Student: Which surface does the binder cover?

Tutor: A patch of helices and adjoining loops on a DUF1844 domain-containing protein from Chloroflexota. All structures and outcomes here are a model's predictions, plausible but unverified by measurement.

Student: The target sequence is: MSEETSNGIISEDQAVELLALFVSSAQLLMHEPAHYGPLRLLTATERLSAMMLEKATEETRPFLELAIERIPQMHVQMSDVPAYKAGLEELNAAIGDCLVRRAGLEEGASQ

The starting binder, a nanobody, is: EVQLVESGGGLVQPGGSLRLSCAASGRTSSIFFMGWFRQAPGQEREFVALILWSSGGADYSDSAKGRFTISRDNAKNTVYLQMNSLKPEDTGVYFCAADVLSPAFKYYWGQGTQVTVSS

Here is the predicted structure of the unmutated complex.
């Protein structure tokens, strides 16, 4: 038996909204300066993070909360390239940590 | 749909100032950013400034930096462009734009307001 509450972390309606965001972003970026790419991709990241938050596992939640808080702050400073790049490095490190936690892999578990 | 109405254009001498306003109406709940573009005679429309609606983050073209300030009043769904130290090359039609995410991104445009900077 399949139930909506057990299906996943986001609903189909939310997933379709995210697909619409990606497709429309791709279309607009054909005619926009290159620095709008990070803006639209991080907007999608924030939106997805907010959609996932209610049902997220403890391995994933730290990244989602970071993305929801930091991405709007990064957009305040979007023309400050060093600050924006530092924010991207922070998000990349955090998603990397998240992926490690989800895989259950610690270093050197050869024993 | 979103409708945009600009105001505040006019004739001004070099070194002068103008303040443009743009009021959004209709389905405004999903505005992602608002901003200003301009089109000089014989030129393509070019970016001037934008402001992200929820965060207030602003971005400016090189020609606008230091002279123009974009601001917003979320309660009135209105964006403003304060233009100082105006130069003849700032002459053109200024168009308000709104980028709306519902659920896809889409630009909406106003009809434009004329700004003329001349002696």
């Amino acid at each position: 038996m399949s139930e909506e509450t057990s299906n996943g972390i986001i609903s189909e309606d939310q997933a379709v909204e995210l697909l619409a965001l990606f497709v429309s972003s791709a279309q607009l970026l054909m005619h926009e300066p290159a620095h709008y790419g990070p803006l639209r991709l991080l907007t999608a990241t924030e939106r997805l993070s907010a959609m996932m938050l209610e049902k997220a596992t403890e391995e994933t939640r730290p990244f989602l909360e970071l993305a929801i808080e930091r991405i709007p702050q990064m957009h305040v400073q979007m023309s400050d390239v060093p600050a924006y790049k530092a924010g991207l490095e922070e998000l990349n490190a955090a998603i990397g940590d998240c992926l490690v936690r989800r895989a259950g892999l610690e270093e050197g578990a050869s024993q | 749909e979103v409708q945009l109405v600009e105001s505040g254009g006019g004739l001004v001498q070099p070194g002068g100032s103008l303040r443009l306003s743009c009021a959004a109406s209709g389905r405004t709940s999903s505005i992602f950013f608002m901003g200003w573009f301009r089109q000089a005679p014989g030129q393509e429309r070019e970016f001037v400034a934008l402001i992200l609606w929820s965060s207030g983050g602003a971005d400016y073209s090189d020609s606008a930096k230091g002279r123009f300030t974009i601001s917003r009043d979320n309660a009135k769904n209105t964006v403003y462009l304060q233009m100082n130290s105006l130069k003849p090359e700032d002459t053109g039609v200024y168009f308000c734009a709104a980028d709306v995410l519902s659920p896809a991104f889409k630009y909406y445009w106003g009809q434009g307001t004329q700004v003329t900077v001349s002696s």

Numbering runs sequentially along each chain, without an antibody scheme. Do isoleucine in place of Leu52, arginine in place of Ser55, glycine in place of Asp99 and leucine in place of Tyr107 make a better or a worse binder?

Tutor: A worse one, by prediction. The edits span the binding loops CDR2 and CDR3, but neither design has a reliable placement on the target, so contacts cannot explain it. The start remains the incumbent, our best design so far.

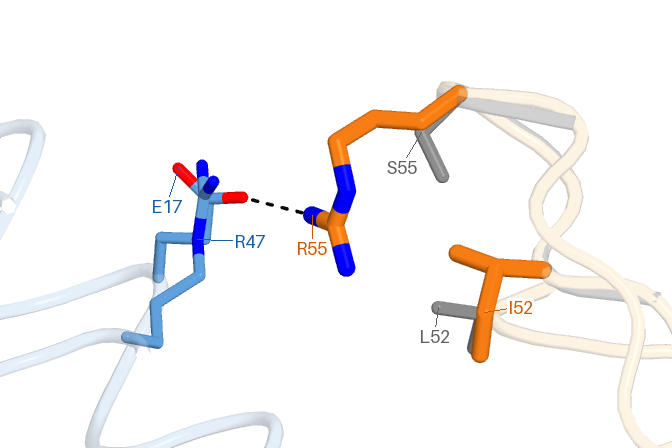
Arginine in place of Ser55 and isoleucine in place of Leu52 near target Glu17 and Arg47, with the old binder overlaid on the new pose, old side chains gray, new ones orange and target residues blue. The close-ups each come from a single predicted structure, whose polar contacts are dashed; the text counts only contacts that most of the models share.

Student: With lysine in place of Leu101 and leucine in place of Pro103, does it attach better?

Tutor: No, it is expected to attach about as before. CDR3 gains a charge and loses a rigid proline, yet its placement stays uncertain. Neither edit is kept.

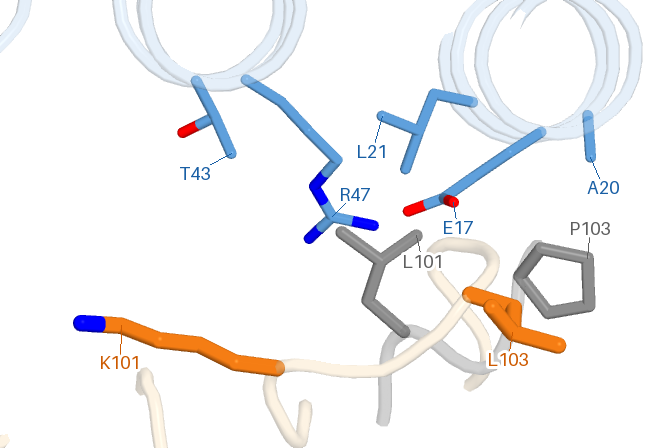
Leucine in place of Pro103 and lysine in place of Leu101, with target Glu17, Leu21, Thr43 and Arg47.

Student: Is the variant with leucine in place of Pro103 and arginine in place of Lys106 stronger?

Tutor: No, it is predicted to bind about as well. Arginine preserves the charge in CDR3, and there are still no dependable contacts to interpret. The incumbent stays.

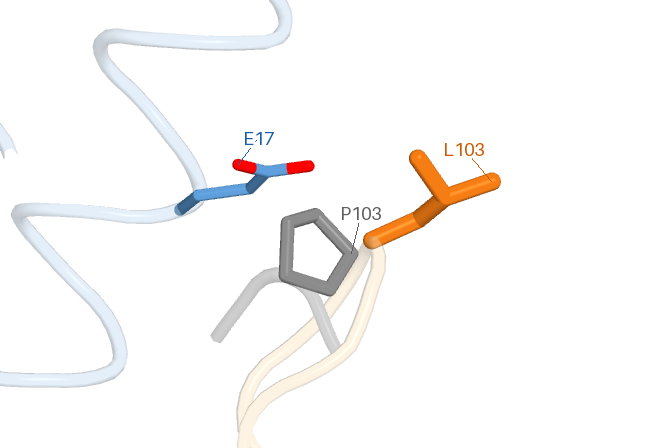
Leucine in place of Pro103 near target Glu17, with the old binder overlaid on the new pose.

Student: Does isoleucine in place of Phe32 make it better or worse?

Tutor: Worse, in the model, so phenylalanine stays. CDR1 trades an aromatic ring for a smaller branched chain, but without a trustworthy pose the cause is unclear.

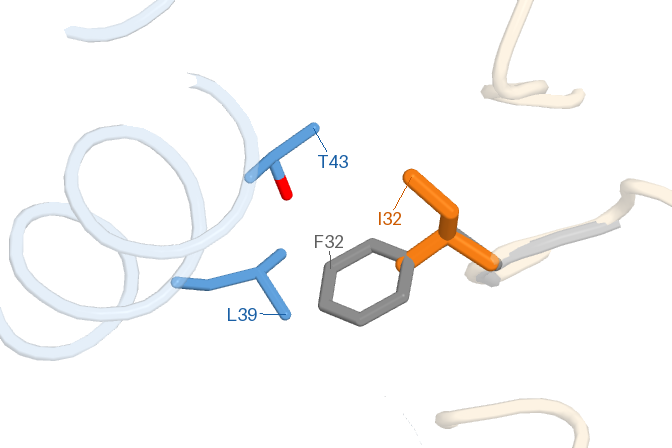
Isoleucine in place of Phe32 near target Leu39 and Thr43, with the old binder overlaid on the new pose.

Student: With asparagine in place of Leu50, does it attach better?

Tutor: Yes, predicted attachment improves, and this becomes the incumbent. A credible pose emerges, with Asn50 in CDR2 hydrogen-bonding to target Tyr36. Leucine's side chain cannot make that bond, which may help orient the binder.

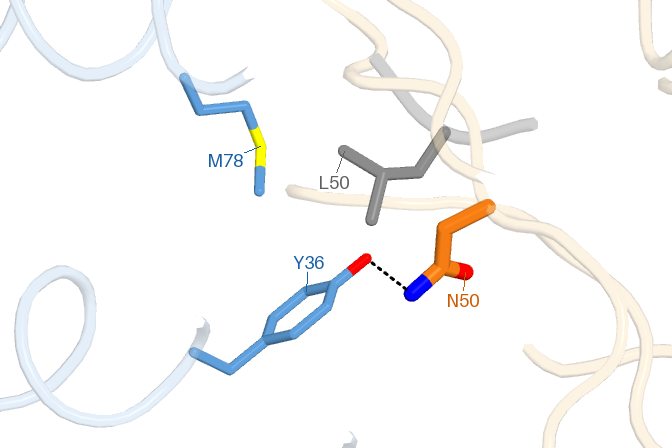
Asparagine in place of Leu50, with target Tyr36 and Met78.

Student: Is the next step, leucine in place of Phe33, a stronger binder?

Tutor: No, it is computed to be weaker and is dropped. Phe33 in CDR1 rests against target Tyr36, Leu39 and Met78, whereas leucine only grazes the first two. Its shorter reach seems to cost more than new packing by binder Asn50 and Leu101 returns.

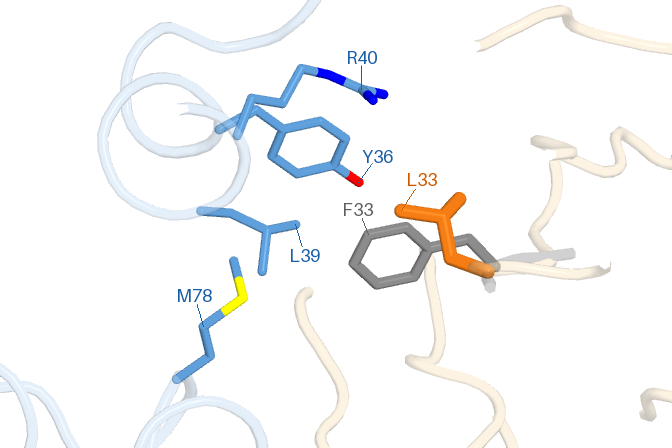
Leucine in place of Phe33, with target Tyr36, Leu39 and Met78.

Student: Do serine in place of Gly57 and serine in place of Leu101 make it better or worse?

Tutor: Better, by prediction, and both carry forward. Gly57 in CDR2 has no lasting contact, while serine meets target Val76 and hydrogen-bonds to its backbone. Leu101 only brushes the target; afterward, the backbones of binder Ser101 and Pro103 both bond to target Arg47. Either edit could be responsible.

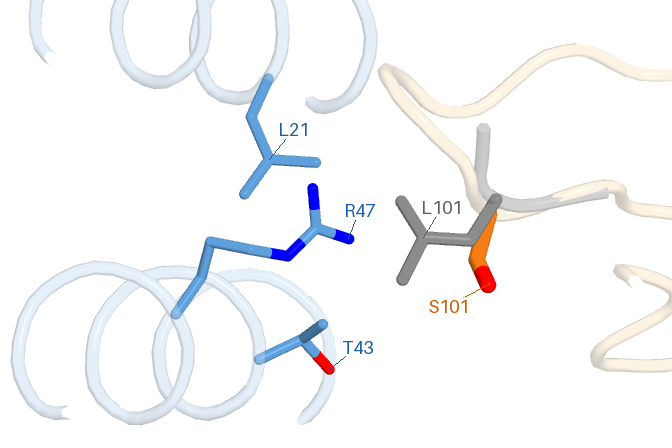
Serine in place of Leu101, with target Leu21, Thr43 and Arg47.

Student: With glutamine in place of Asp59, lysine in place of Ser101, leucine in place of Pro103 and lysine in place of Tyr107, does it attach better?

Tutor: Yes, it is expected to, and all four join the incumbent. Lys107 keeps tyrosine's packing against target Leu28 and Glu32 and turns the Glu32 hydrogen bond into a salt bridge, though the target's positive Arg40 is close. Gln59 in CDR2 still bonds to target His35, but leaves Tyr36 and lies against Met78. Lys101 meets target Thr43, Leu103 makes only glancing contact, and both positions lose their bonds to Arg47. The salt bridge may help, but no edit is isolated.

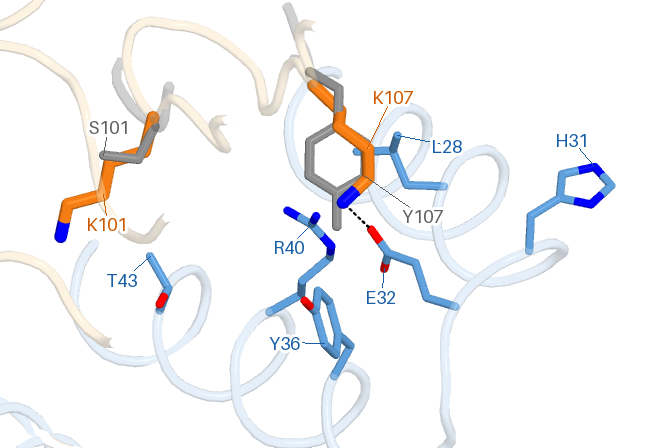
Lysine in place of both Tyr107 and Ser101, with target Leu28, Glu32, Arg40 and Thr43.

Student: Is the variant with asparagine in place of Asp99 stronger?

Tutor: No, it is predicted to be far weaker, so aspartate stays. Asp99 in CDR3 forms a salt bridge with target Arg40, despite the target's negative Glu32 nearby. Asparagine is similar in size but neutral, and the pose becomes unreliable, suggesting that this charge anchors the binder.

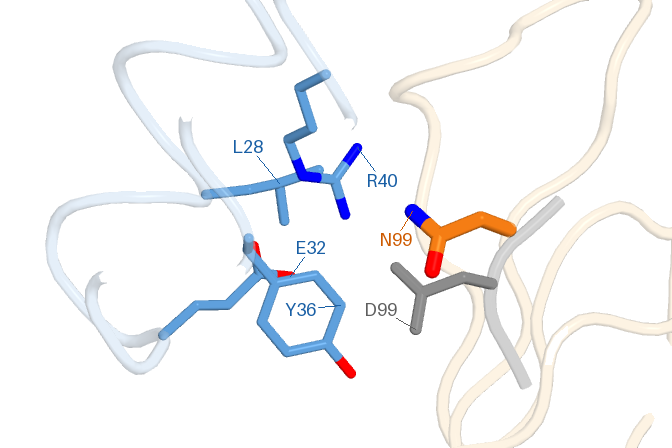
Asparagine in place of Asp99, with target Glu32, Tyr36 and Arg40.

Student: Does methionine in place of Phe33 make it better or worse?

Tutor: Better, in the model, and it is kept. Both residues lie against target Tyr36 and Leu39, and binder Ser57 loses a bond to the backbone of target Ser79, so the contacts do not explain the gain. Perhaps long, flexible methionine fits where branched leucine falls short.

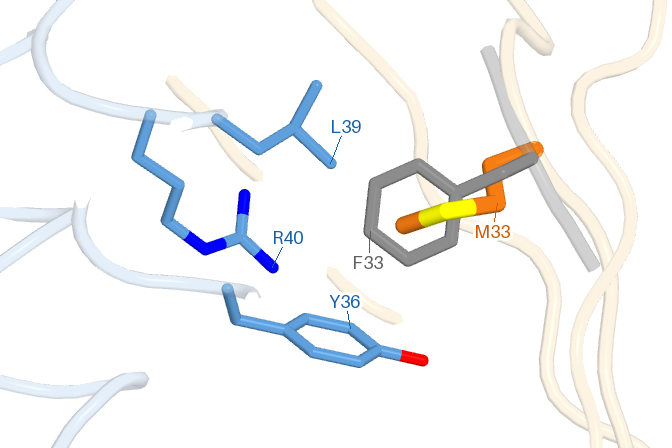
Methionine in place of Phe33, with target Tyr36, Leu39 and Arg40.

Student: With valine in place of Asn50 and tryptophan in place of Leu52, does it attach better?

Tutor: No, modelled attachment is much poorer, and both are discarded. Asn50 by now hydrogen-bonds to target His35 and Tyr36, which valine hardly reaches. Tryptophan keeps contact with target His75 and adds Leu39. The lost bonds are a likely cause, though tryptophan's bulk may contribute.

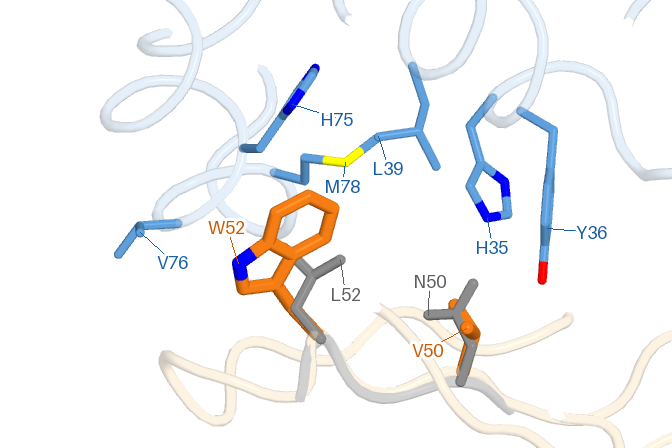
Tryptophan in place of Leu52 and valine in place of Asn50, with target His35, Tyr36, Leu39 and His75.

Student: Is the variant with valine in place of Ala104 and leucine in place of Phe105 stronger?

Tutor: No, it is computed to be far weaker, and the incumbent stands. In CDR3, Ala104 sits against target Ala20, which valine only skims. Phe105 nestles among target Leu21, Ser25, Arg40 and Thr43; leucine trades Thr43 for Leu28. Binder Lys101 also loses its packing, so the pair may disturb the loop's fit.

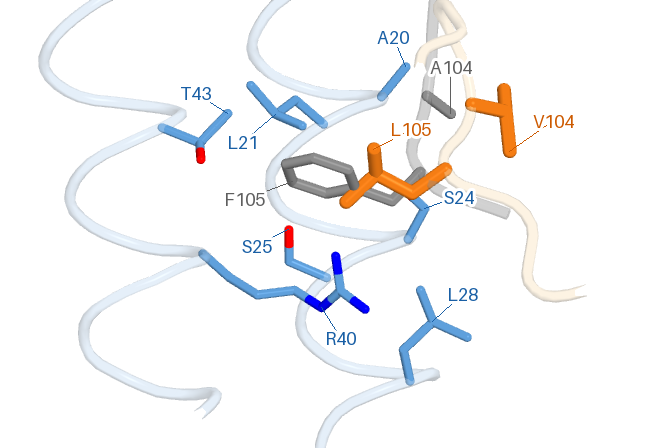
Leucine in place of Phe105 and valine in place of Ala104, with target Ala20, Leu21, Arg40 and Thr43.

Student: Does aspartate in place of Ser102 make it better or worse?

Tutor: Far worse, by prediction, so serine stays. This CDR3 serine lightly touches target Glu17. Aspartate gains a backbone bond to target Arg47, but binder Lys101 comes away from target Leu21 and Thr43, and CDR2 contacts rearrange. Repulsion from Glu17 might shift the loop.

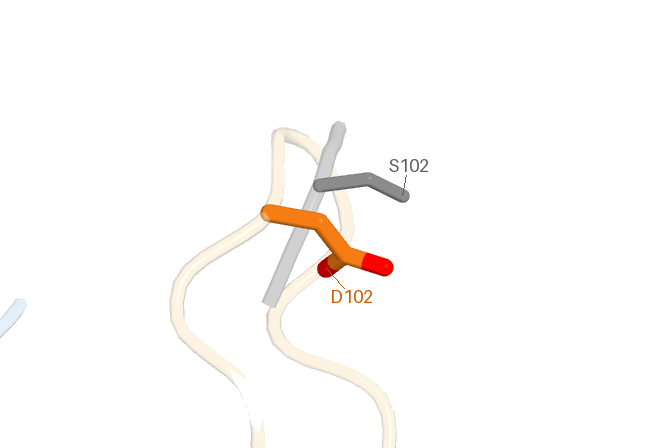
Aspartate in place of Ser102, with no target residue near enough to draw.

Student: With aspartate in place of both Asn50 and Ser57, does it attach better?

Tutor: Yes, predicted attachment improves, giving a new incumbent. Asp50 retains the bonds to target His35 and Tyr36. Asp57 bonds to the backbones of target Met78 and Ser79 and to the Ser79 side chain, while binder Ser55 takes over the bond to target Val76. A carboxylate suits backbone amides and hydroxyls, which may explain the gain, although Asp50 could share the credit.

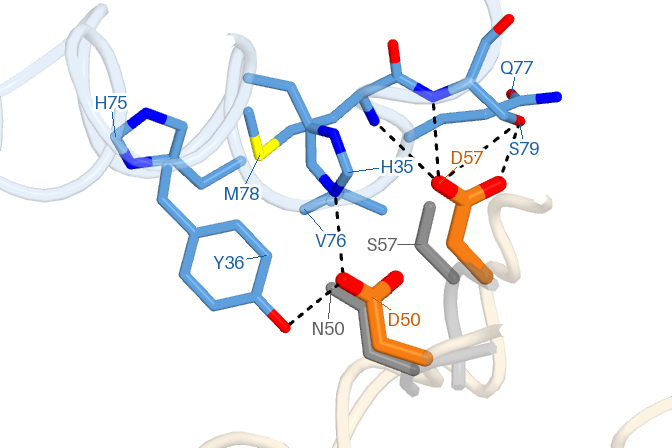
Aspartate in place of both Ser57 and Asn50, with target His35, Tyr36, Met78 and Ser79.

Student: Is the variant with histidine in place of Asp57 stronger?

Tutor: No, it is expected to be weaker and is dropped. Histidine still bonds to target Ser79, but exchanges aspartate's backbone bonds for one to Val76, which binder Ser55 loses. This target loop seems to prefer a compact acceptor.

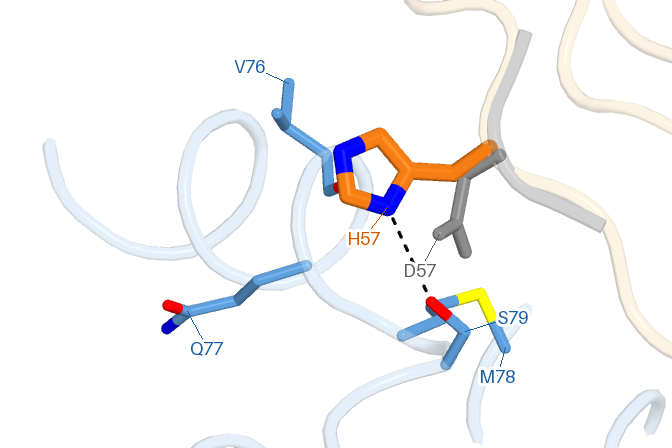
Histidine in place of Asp57, with target Val76 through Ser79.

Student: Do valine in place of Ser55, asparagine in place of Ala104, glutamine in place of Phe105 and tryptophan in place of Lys107 make it better or worse?

Tutor: Much worse, in the model, and none is kept. Val55 loses the bond to target Val76, Asn104 leaves target Ala20, and Trp107 reduces the salt bridge with target Glu32 to a hydrogen bond. Gln105 adds hydrogen bonds but gives up most of the ring's packing. Those bonds apparently cannot offset the losses, though this step singles out no edit.

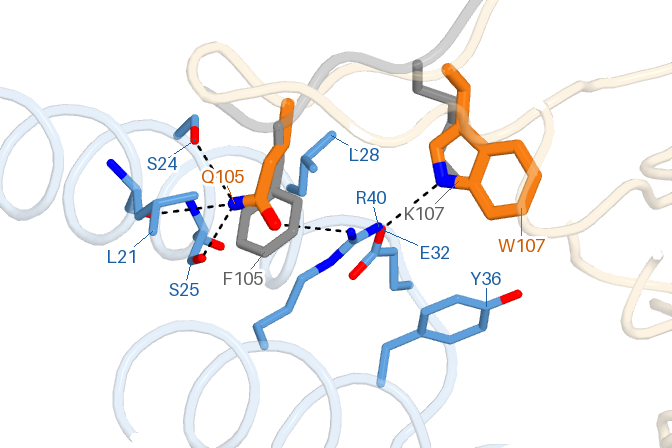
Glutamine in place of Phe105 and tryptophan in place of Lys107, with target Leu21, Ser24, Glu32 and Arg40.

Student: With serine in place of Asp57 and tyrosine in place of Lys101, does it attach better?

Tutor: No, it is predicted to attach less well, so the incumbent holds. Tyrosine covers target Leu21 and Thr43 as lysine does, though binder Leu103 leaves target Glu17. Serine keeps bonds to target Ser79 but loses Gln77 and Met78, plausibly the greater cost.

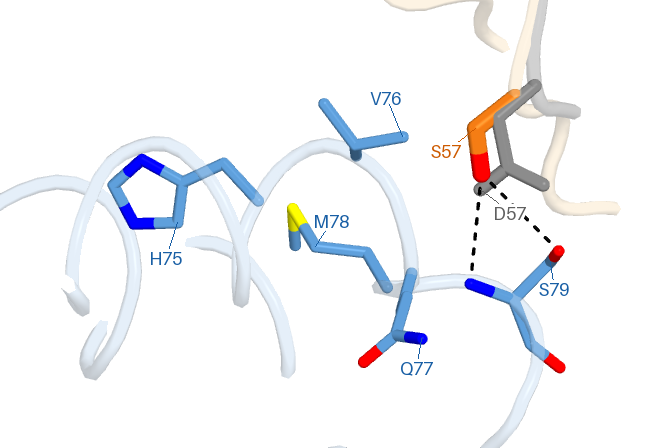
Serine in place of Asp57, with target His75 through Ser79.

Student: Is the variant with glycine in place of Ala104 stronger?

Tutor: No, computed binding is comparable, and alanine stays. Removing its methyl group loosens contact with target Ala20, suggesting that this packing contributes little.

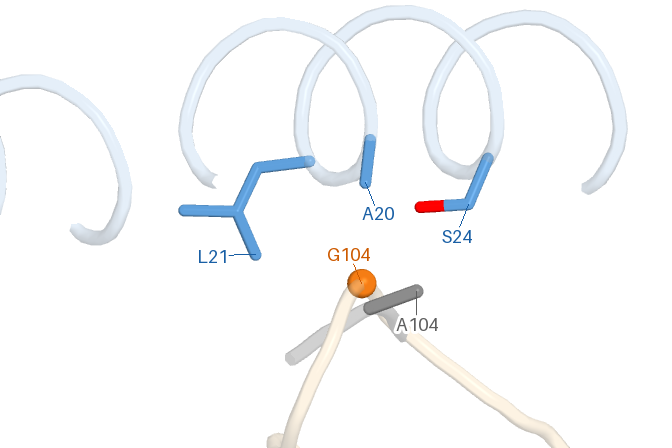
Glycine in place of Ala104, with target Ala20, Leu21 and Ser24.

Student: Which design is best overall?

Tutor: The incumbent carrying Met33, Asp50, Asp57, Gln59, Lys101, Leu103 and Lys107. It is predicted to bind far better than the start, with a confidently modelled interface.

Its sequence is: EVQLVESGGGLVQPGGSLRLSCAASGRTSSIFMMGWFRQAPGQEREFVADILWSSGDAQYSDSAKGRFTISRDNAKNTVYLQMNSLKPEDTGVYFCAADVKSLAFKKYWGQGTQVTVSS

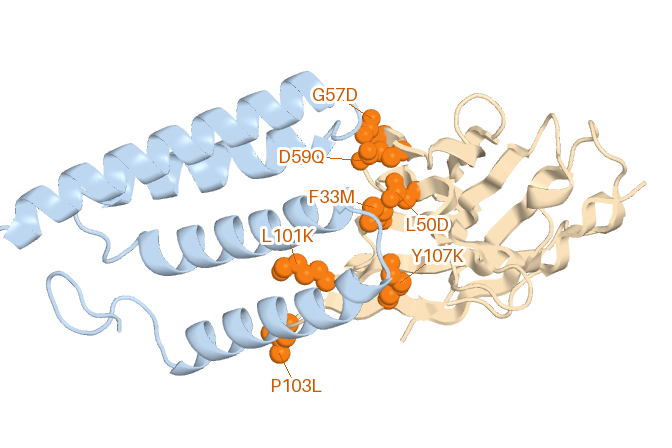
The final complex, with the target pale blue, the binder pale orange and side chains that differ from the start as orange spheres.

Student: What does this target want from a binder?

Tutor: The predictions favor well-placed polar partners: a negative charge at binder position 99 for target Arg40, asparagine or aspartate at 50 for His35 and Tyr36, and aspartate at 57 for the loop around Met78 and Ser79. Lysine at 107 complements target Glu32, though its evidence comes from combined edits.

Around these, they favor close packing: methionine at 33 against target Tyr36 and Leu39, probably an aromatic ring at 105 among Leu21, Arg40 and Thr43, and a small residue at 104. The binder's framework residues Phe37 and Phe47 also cover target Pro33.

They argue against neutralizing Asp99, leucine at 33, histidine at 57 and aspartate at 102. Less certainly, they discourage hydrophobic residues at 50, larger ones at 104 and removing the ring at 105. Extra hydrogen bonds alone promise no gain when the surrounding packing is lost.